# Recognition of a PIN domain protein by a nanobody

The target is a PIN domain-containing protein, and the sequence shown may represent a single domain of it. The binder is a nanobody (VHH) of 122 residues.

Target sequence: MILHHLVLDAPTLVALSGNRQVSALIHRANFETETRLWVPALSVLEAERELLGITEHVGQLDVMHTVDLDYPAVLAVAQLSRDGVPPGIGAAIHAARHLPEWGADALIATVAPKAYEERGLPVLDLNR

Starting nanobody: QVQLVESGGGLVQAGASLRLSCAASGSISDNPLNIMGWYRQAPGKQRELVAAIWVSADFANYADSVKGRFTISRDRAKNMVYLQMNSLKPEDTAVYYCNFDQWVGDISHESWGQGTQVTVSS

The site on the target has two adjoining parts. A helical face carries R20, Q21, A24, L25, H27, R28 and F31, with E32 just beyond it. Beside it, strands present H4 and the leucines L6, L107 and L124, bordered by loop residues such as L3, D105, P122 and R128. The nanobody meets the helical face mainly with CDR1 and CDR3, and the strands with CDR2. Its residues are numbered sequentially, without an antibody numbering scheme.

Nothing here is measured: structures and outcomes alike are computed predictions. Each round modifies the best design so far, called the incumbent.

## Round 1: D106→A

D106→A in the binder leaves predicted binding about as it is. The CDR3 aspartate forms a salt bridge with target R20, which alanine only grazes. The ion pair evidently adds little, perhaps because water solvates the two charges about as well as they stabilize each other. The starting design remains the incumbent.

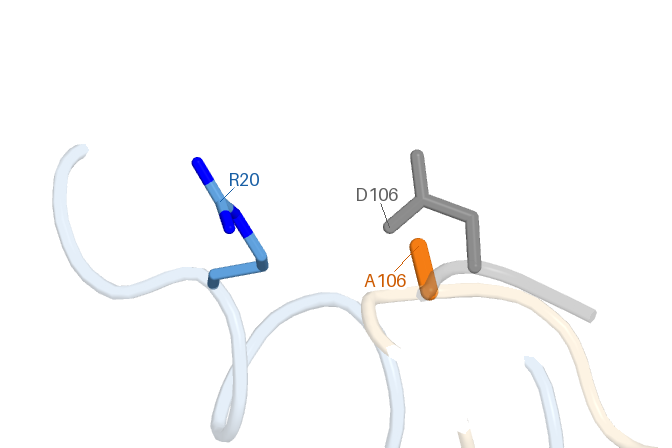
D106→A beside target R20, with the old side chain in gray, the new one in orange and the target's residues in blue. The close-ups each come from a single predicted structure, whose polar contacts are dashed; the text follows the consensus of the predictions, so the two can differ.

## Round 2: W54→Y

Benchmarked against the incumbent, the W54→Y variant ranks lower for predicted binding and is set aside. The CDR2 tryptophan hydrogen-bonds to target H4 and lies against H4, L6, R28, L107 and L124. Tyrosine still reaches the histidine and the leucines, but its hydrogen bond goes to R28, and binder I35 loses contact with target H4. A smaller aromatic ring seems an incomplete replacement for the indole.

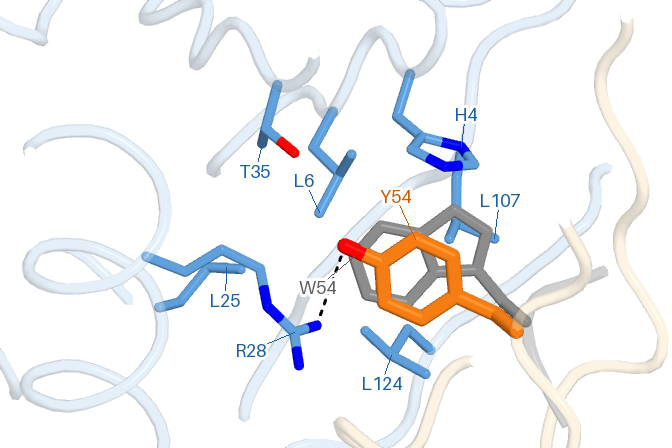
W54→Y among target H4, L6, R28, L107 and L124.

## Round 3: W54→D

Against the target, W54→D makes for a far worse predicted binder. The variant cannot be placed reliably, so its contacts are unknown. Aspartate removes the ring that covers the target's leucines and would bring a charge to a largely nonpolar surface, a plausible double penalty. Tryptophan stays.

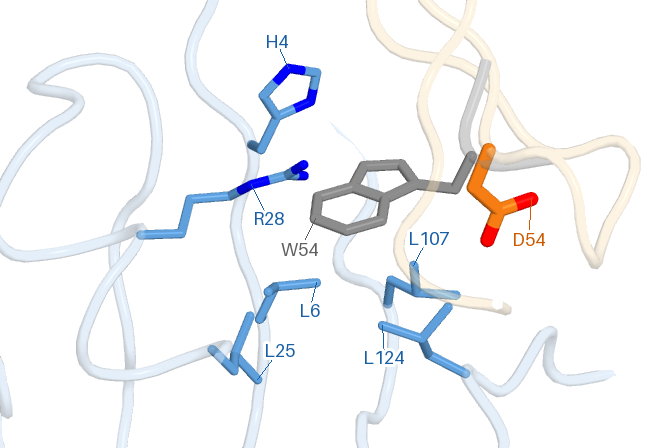
W54→D, overlaid on the incumbent's pose, with target H4, L6, R28, L107 and L124.

## Round 4: F59→L

F59→L, applied to this nanobody, is predicted to yield a far looser binder and is dropped. In CDR2, phenylalanine rests on target D105, A106, L107 and P122. Leucine keeps L107 and P122 and picks up V123, but gives up D105 and A106. Hydrophobicity alone appears insufficient where a broad, flat ring can span the patch.

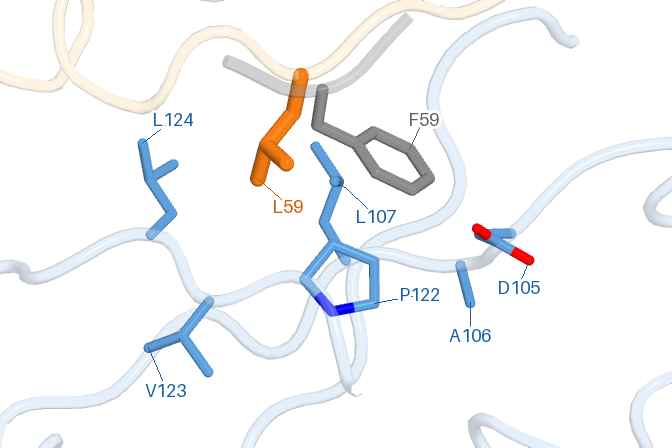
F59→L with target D105, A106, L107, P122 and V123.

## Round 5: A57→L + N61→W

With A57→L + N61→W, computed affinity is sharply down, and neither CDR2 substitution is kept. Leucine touches target L124, as alanine does. Tryptophan remains against target H4 but lacks the asparagine's hydrogen bond to it, and binder I35 also parts from that histidine. Disturbance around H4 is a reasonable suspect, although the two substitutions cannot be judged separately.

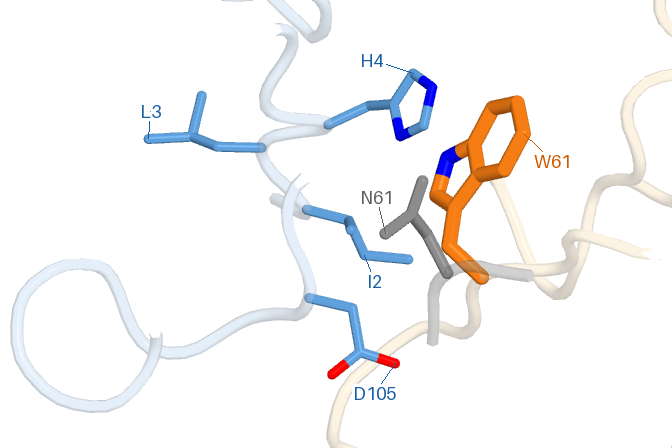
N61→W near target L3, H4 and D105.

## Round 6: W54→H

W54→H in the binder greatly weakens modelled binding, so the incumbent stands. Histidine preserves the hydrogen bond to target H4, but of the tryptophan's packing partners only L107 remains. Binder framework residue K67 also loses its hydrogen bond to the backbone of target G103. The result suggests that the bond to H4 cannot sustain this position without a large nonpolar surface around it.

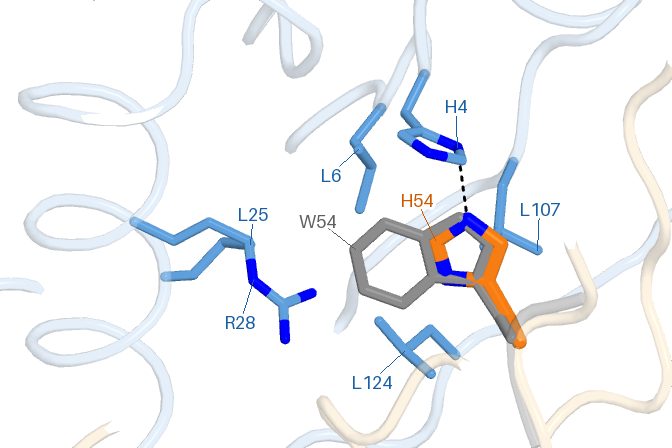
W54→H among target H4, L6, R28, L107 and L124.

## Round 7: W54→N

Compared with the incumbent, the W54→N variant ranks far lower for predicted binding and is discarded. No dependable arrangement of the complex emerges. Since neutral asparagine fares badly too, charge is unlikely to be the whole explanation for aspartate. Both lack the bulk to cover the target's leucines.

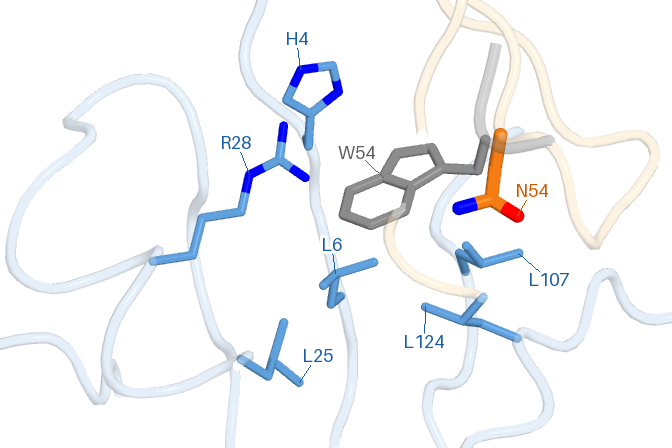
W54→N with target H4, L6, R28, L107 and L124.

## Round 8: P32→W + L33→I

Against the target, P32→W + L33→I is expected to make for a much worse binder, and the pair is not retained. In the incumbent's CDR1, P32 meets target Q21, L124 and R128, while L33 lies on target A24 and L25 and makes a backbone hydrogen bond with R28. The variant's placement is too uncertain to describe. Exchanging a rigid proline for a bulky ring, next to a new β-branched residue, may distort the loop.

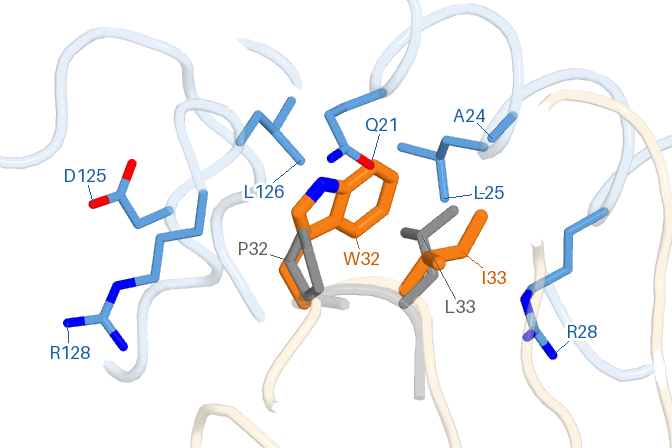
P32→W + L33→I with target Q21, A24, L25, R28 and R128.

## Round 9: P32→I + W54→Y

Applied together, P32→I + W54→Y yield a far looser predicted binder, leaving the incumbent in place. Isoleucine keeps target L124 and R128 but trades Q21 for L126. Tyrosine again hydrogen-bonds to target R28 instead of H4, and binder I35 again loses H4. The setback is larger than with tyrosine alone, which suggests that replacing the proline carries a cost of its own in this setting.

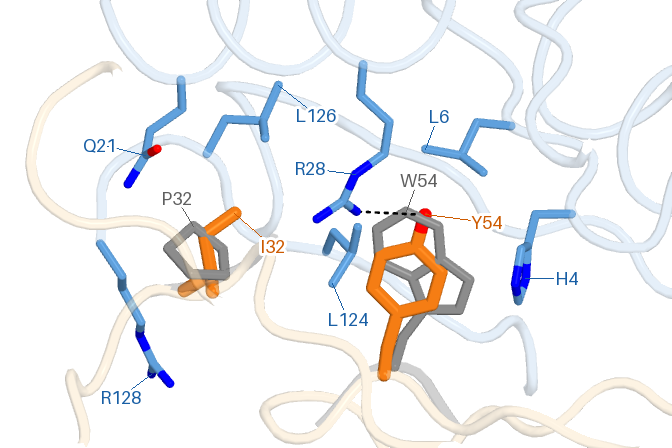
P32→I + W54→Y with target H4, Q21, R28, L124, L126 and R128.

## Round 10: N61→H

With N61→H, predicted affinity falls steeply, and asparagine is kept. Histidine lies against target L3, H4 and D105, and hydrogen-bonds to the L3 backbone in place of H4. Binder K67 exchanges its bond to target G103 for a salt bridge with D105. The new contacts evidently do not compensate. As with tryptophan at this position, a larger side chain forfeits the bond to H4, which may be the important one.

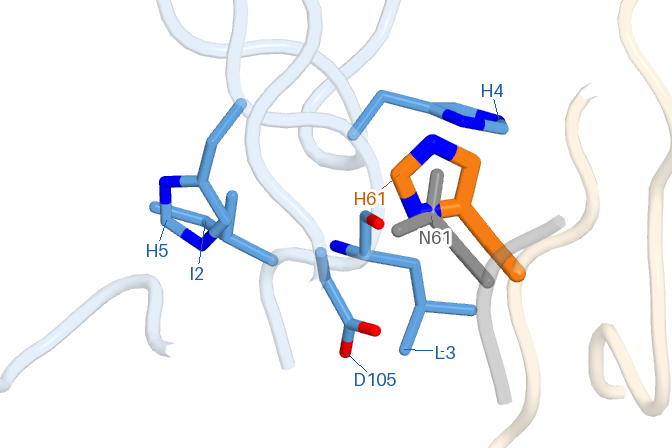
N61→H beside target L3, H4 and D105.

## Round 11: V55→L + D101→S

V55→L + D101→S in the binder strengthens predicted binding, and this variant becomes the incumbent. Position 55 in CDR2 has no persistent contact with the target before or after. In CDR3, D101 forms a salt bridge with target R28 but also sits near the negative charge of target E32. Serine hydrogen-bonds to R28 without that repulsion. This is an attractive explanation, though an indirect contribution from L55 cannot be excluded.

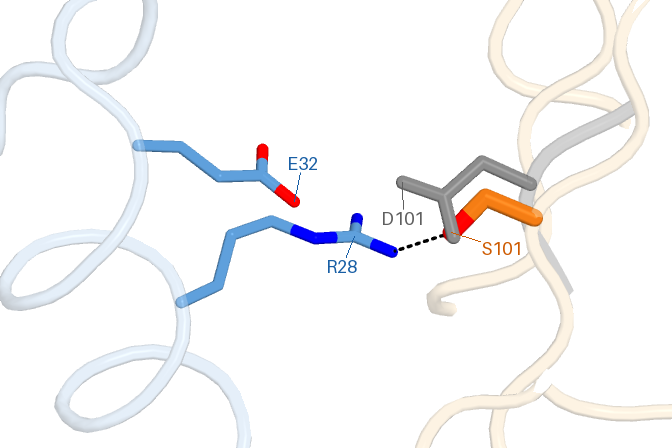
D101→S with target R28 and E32.

## Round 12: L33→Q + A57→D

Benchmarked against the new incumbent, L33→Q + A57→D ranks far lower for computed binding and goes no further. The variant has no trustworthy placement on the target. Both substitutions put polar groups where the incumbent makes nonpolar contacts, L33 with target A24 and L25, and A57 with target L124. Stripping water from an amide or carboxylate without supplying a partner is costly, and either or both could be responsible.

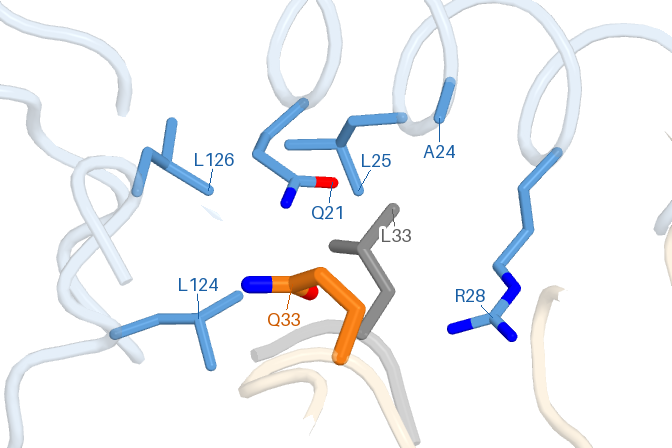
L33→Q, overlaid on the incumbent's pose, with target Q21, A24, L25 and R28.

## Round 13: Q102→T

Against the target, Q102→T makes for a far better predicted binder, and T102 joins L55 and S101 in the incumbent. The CDR3 glutamine has no lasting target contact, and threonine merely brushes target R28.

The larger changes lie elsewhere in the binder. S101 gains a backbone hydrogen bond with target R28, W103 reaches target F31, and L33 meets target Q21. Threonine's β-branch restricts the backbone, so it may favor a loop shape that seats its neighbors better on the helical face.

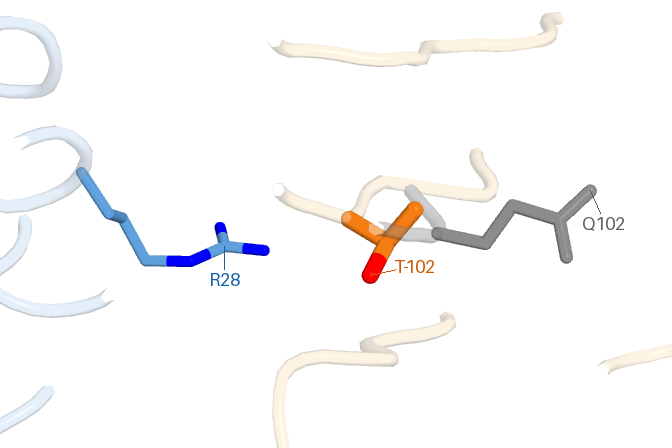
Q102→T beside target R28.

## Round 14: N31→Y + D106→E

N31→Y + D106→E, applied to this design, yields a binder predicted to be roughly equivalent, and neither substitution is adopted. Tyrosine in CDR1 turns a glancing contact with target Q21 into a fuller one. Binder D106 now rests on target H27, and glutamate does the same. Meanwhile binder F59 loses target A106. These changes may cancel, or each may matter little.

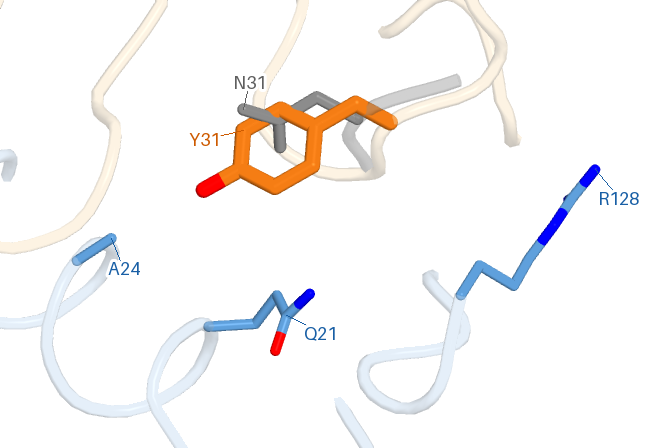
N31→Y near target Q21, A24 and R128.

## Round 15: S56→A

With S56→A, modelled affinity is essentially flat, and serine stays. Either side chain at this CDR2 position only skims target L124 and R128, so the hydroxyl appears to contribute little to recognition.

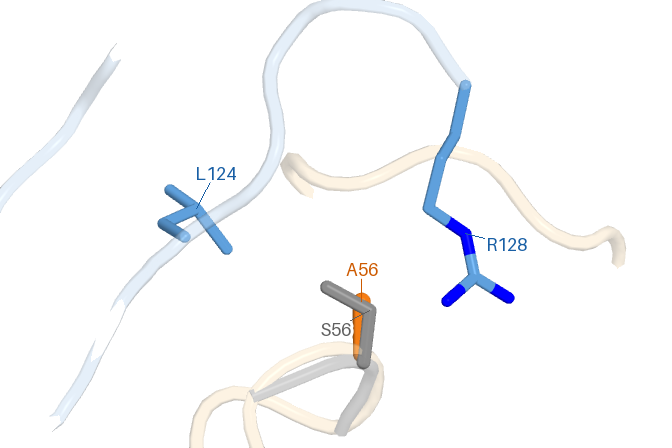
S56→A near target L124 and R128.

## Round 16: D30→T

D30→T in the binder leaves expected binding much as it is, and the incumbent is unchanged. The CDR1 aspartate forms a salt bridge with target R128, which threonine scarcely reaches. As in round 1, a conspicuous ion pair seems dispensable.

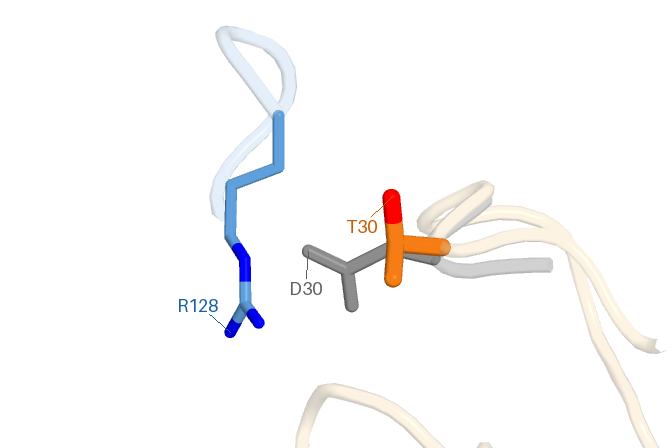
D30→T beside target R128.

## Round 17: F59→G

Set against the incumbent, the F59→G variant ranks far lower for predicted binding and is rejected. Glycine abandons target D105 and A106 and retains only faint contact with L107 and P122. The losses spread: binder P32 leaves target L124, binder L33 leaves target Q21, and binder S101 loses its backbone bond with target R28. The phenyl ring may therefore help to position the other loops as well as covering its own patch.

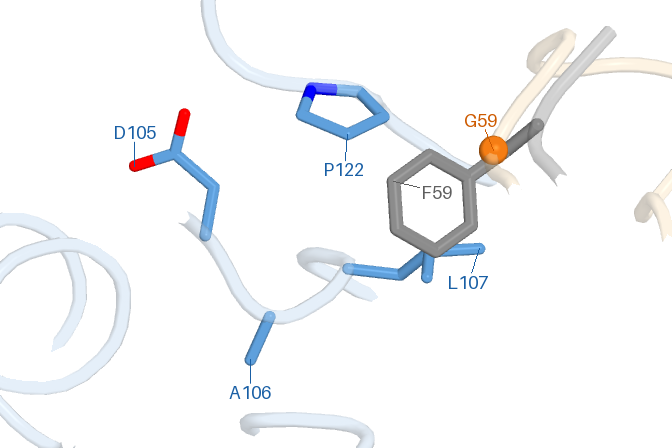
F59→G with target D105, A106, L107 and P122.

## Round 18: D30→E + A57→V

Against the target, D30→E + A57→V makes for a binder predicted to be about unchanged, and the pair is not carried forward. Glutamate gives up the salt bridge with target R128, while valine keeps target L124 and adds L107. Binder N31 gains a hydrogen bond to target Q21 as binder L33 loses contact with it. Position 57 seems to accept a slightly larger nonpolar group, at least in this pairing.

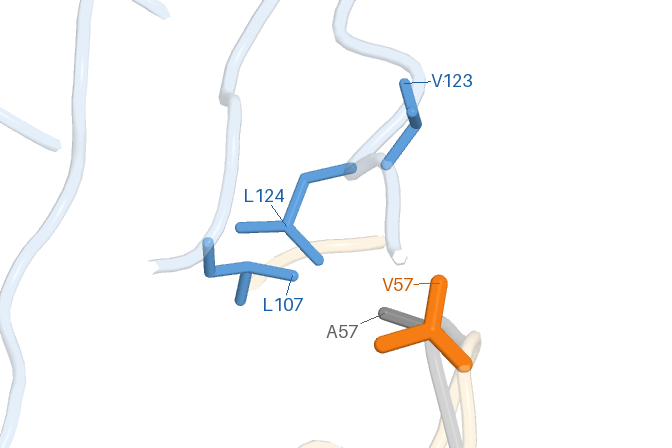
A57→V with target L107, V123 and L124.

## The resulting design

The best design is the incumbent from round 13, which carries V55→L + D101→S + Q102→T. It is predicted to bind far better than the starting nanobody, and its interface is modelled with confidence.

Final nanobody: QVQLVESGGGLVQAGASLRLSCAASGSISDNPLNIMGWYRQAPGKQRELVAAIWLSADFANYADSVKGRFTISRDRAKNMVYLQMNSLKPEDTAVYYCNFSTWVGDISHESWGQGTQVTVSS

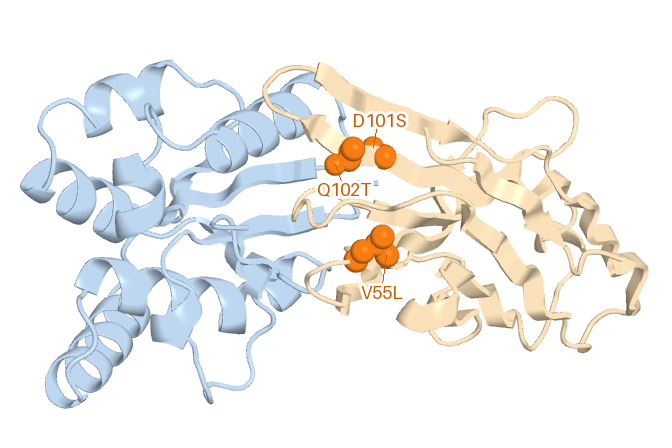
The whole final complex, with the target in pale blue, the binder in pale orange and the side chains of V55→L + D101→S + Q102→T as orange spheres.

## What this target wants from a binder

Over the target's strands, the predictions favor two large aromatic residues in CDR2. Binder W54 covers the target's leucines while hydrogen-bonding to H4, and binder F59 spans target D105, A106, L107 and P122. Beside them, the compact amide of binder N61 also bonds to target H4, and position 57 suits a small nonpolar side chain.

On the helical face, the predictions favor keeping binder P32 and L33, with neutral serine at 101 to engage target R28 and threonine at 102, apparently to shape CDR3. The support for serine comes only in company with leucine at 55. Binder I35 and W103 also lie against this face, although neither is varied.

The changes to avoid, by these predictions, are smaller residues at binder positions 54 and 59, bulky rings at 61, and probably polar groups at 33 or 57 and a negative charge near target E32. Binder positions 30, 31, 56 and 106 tolerate the substitutions tried without benefit. Predicted affinity seems to depend more on aromatic coverage, well-placed hydrogen bonds and loop shape than on salt bridges.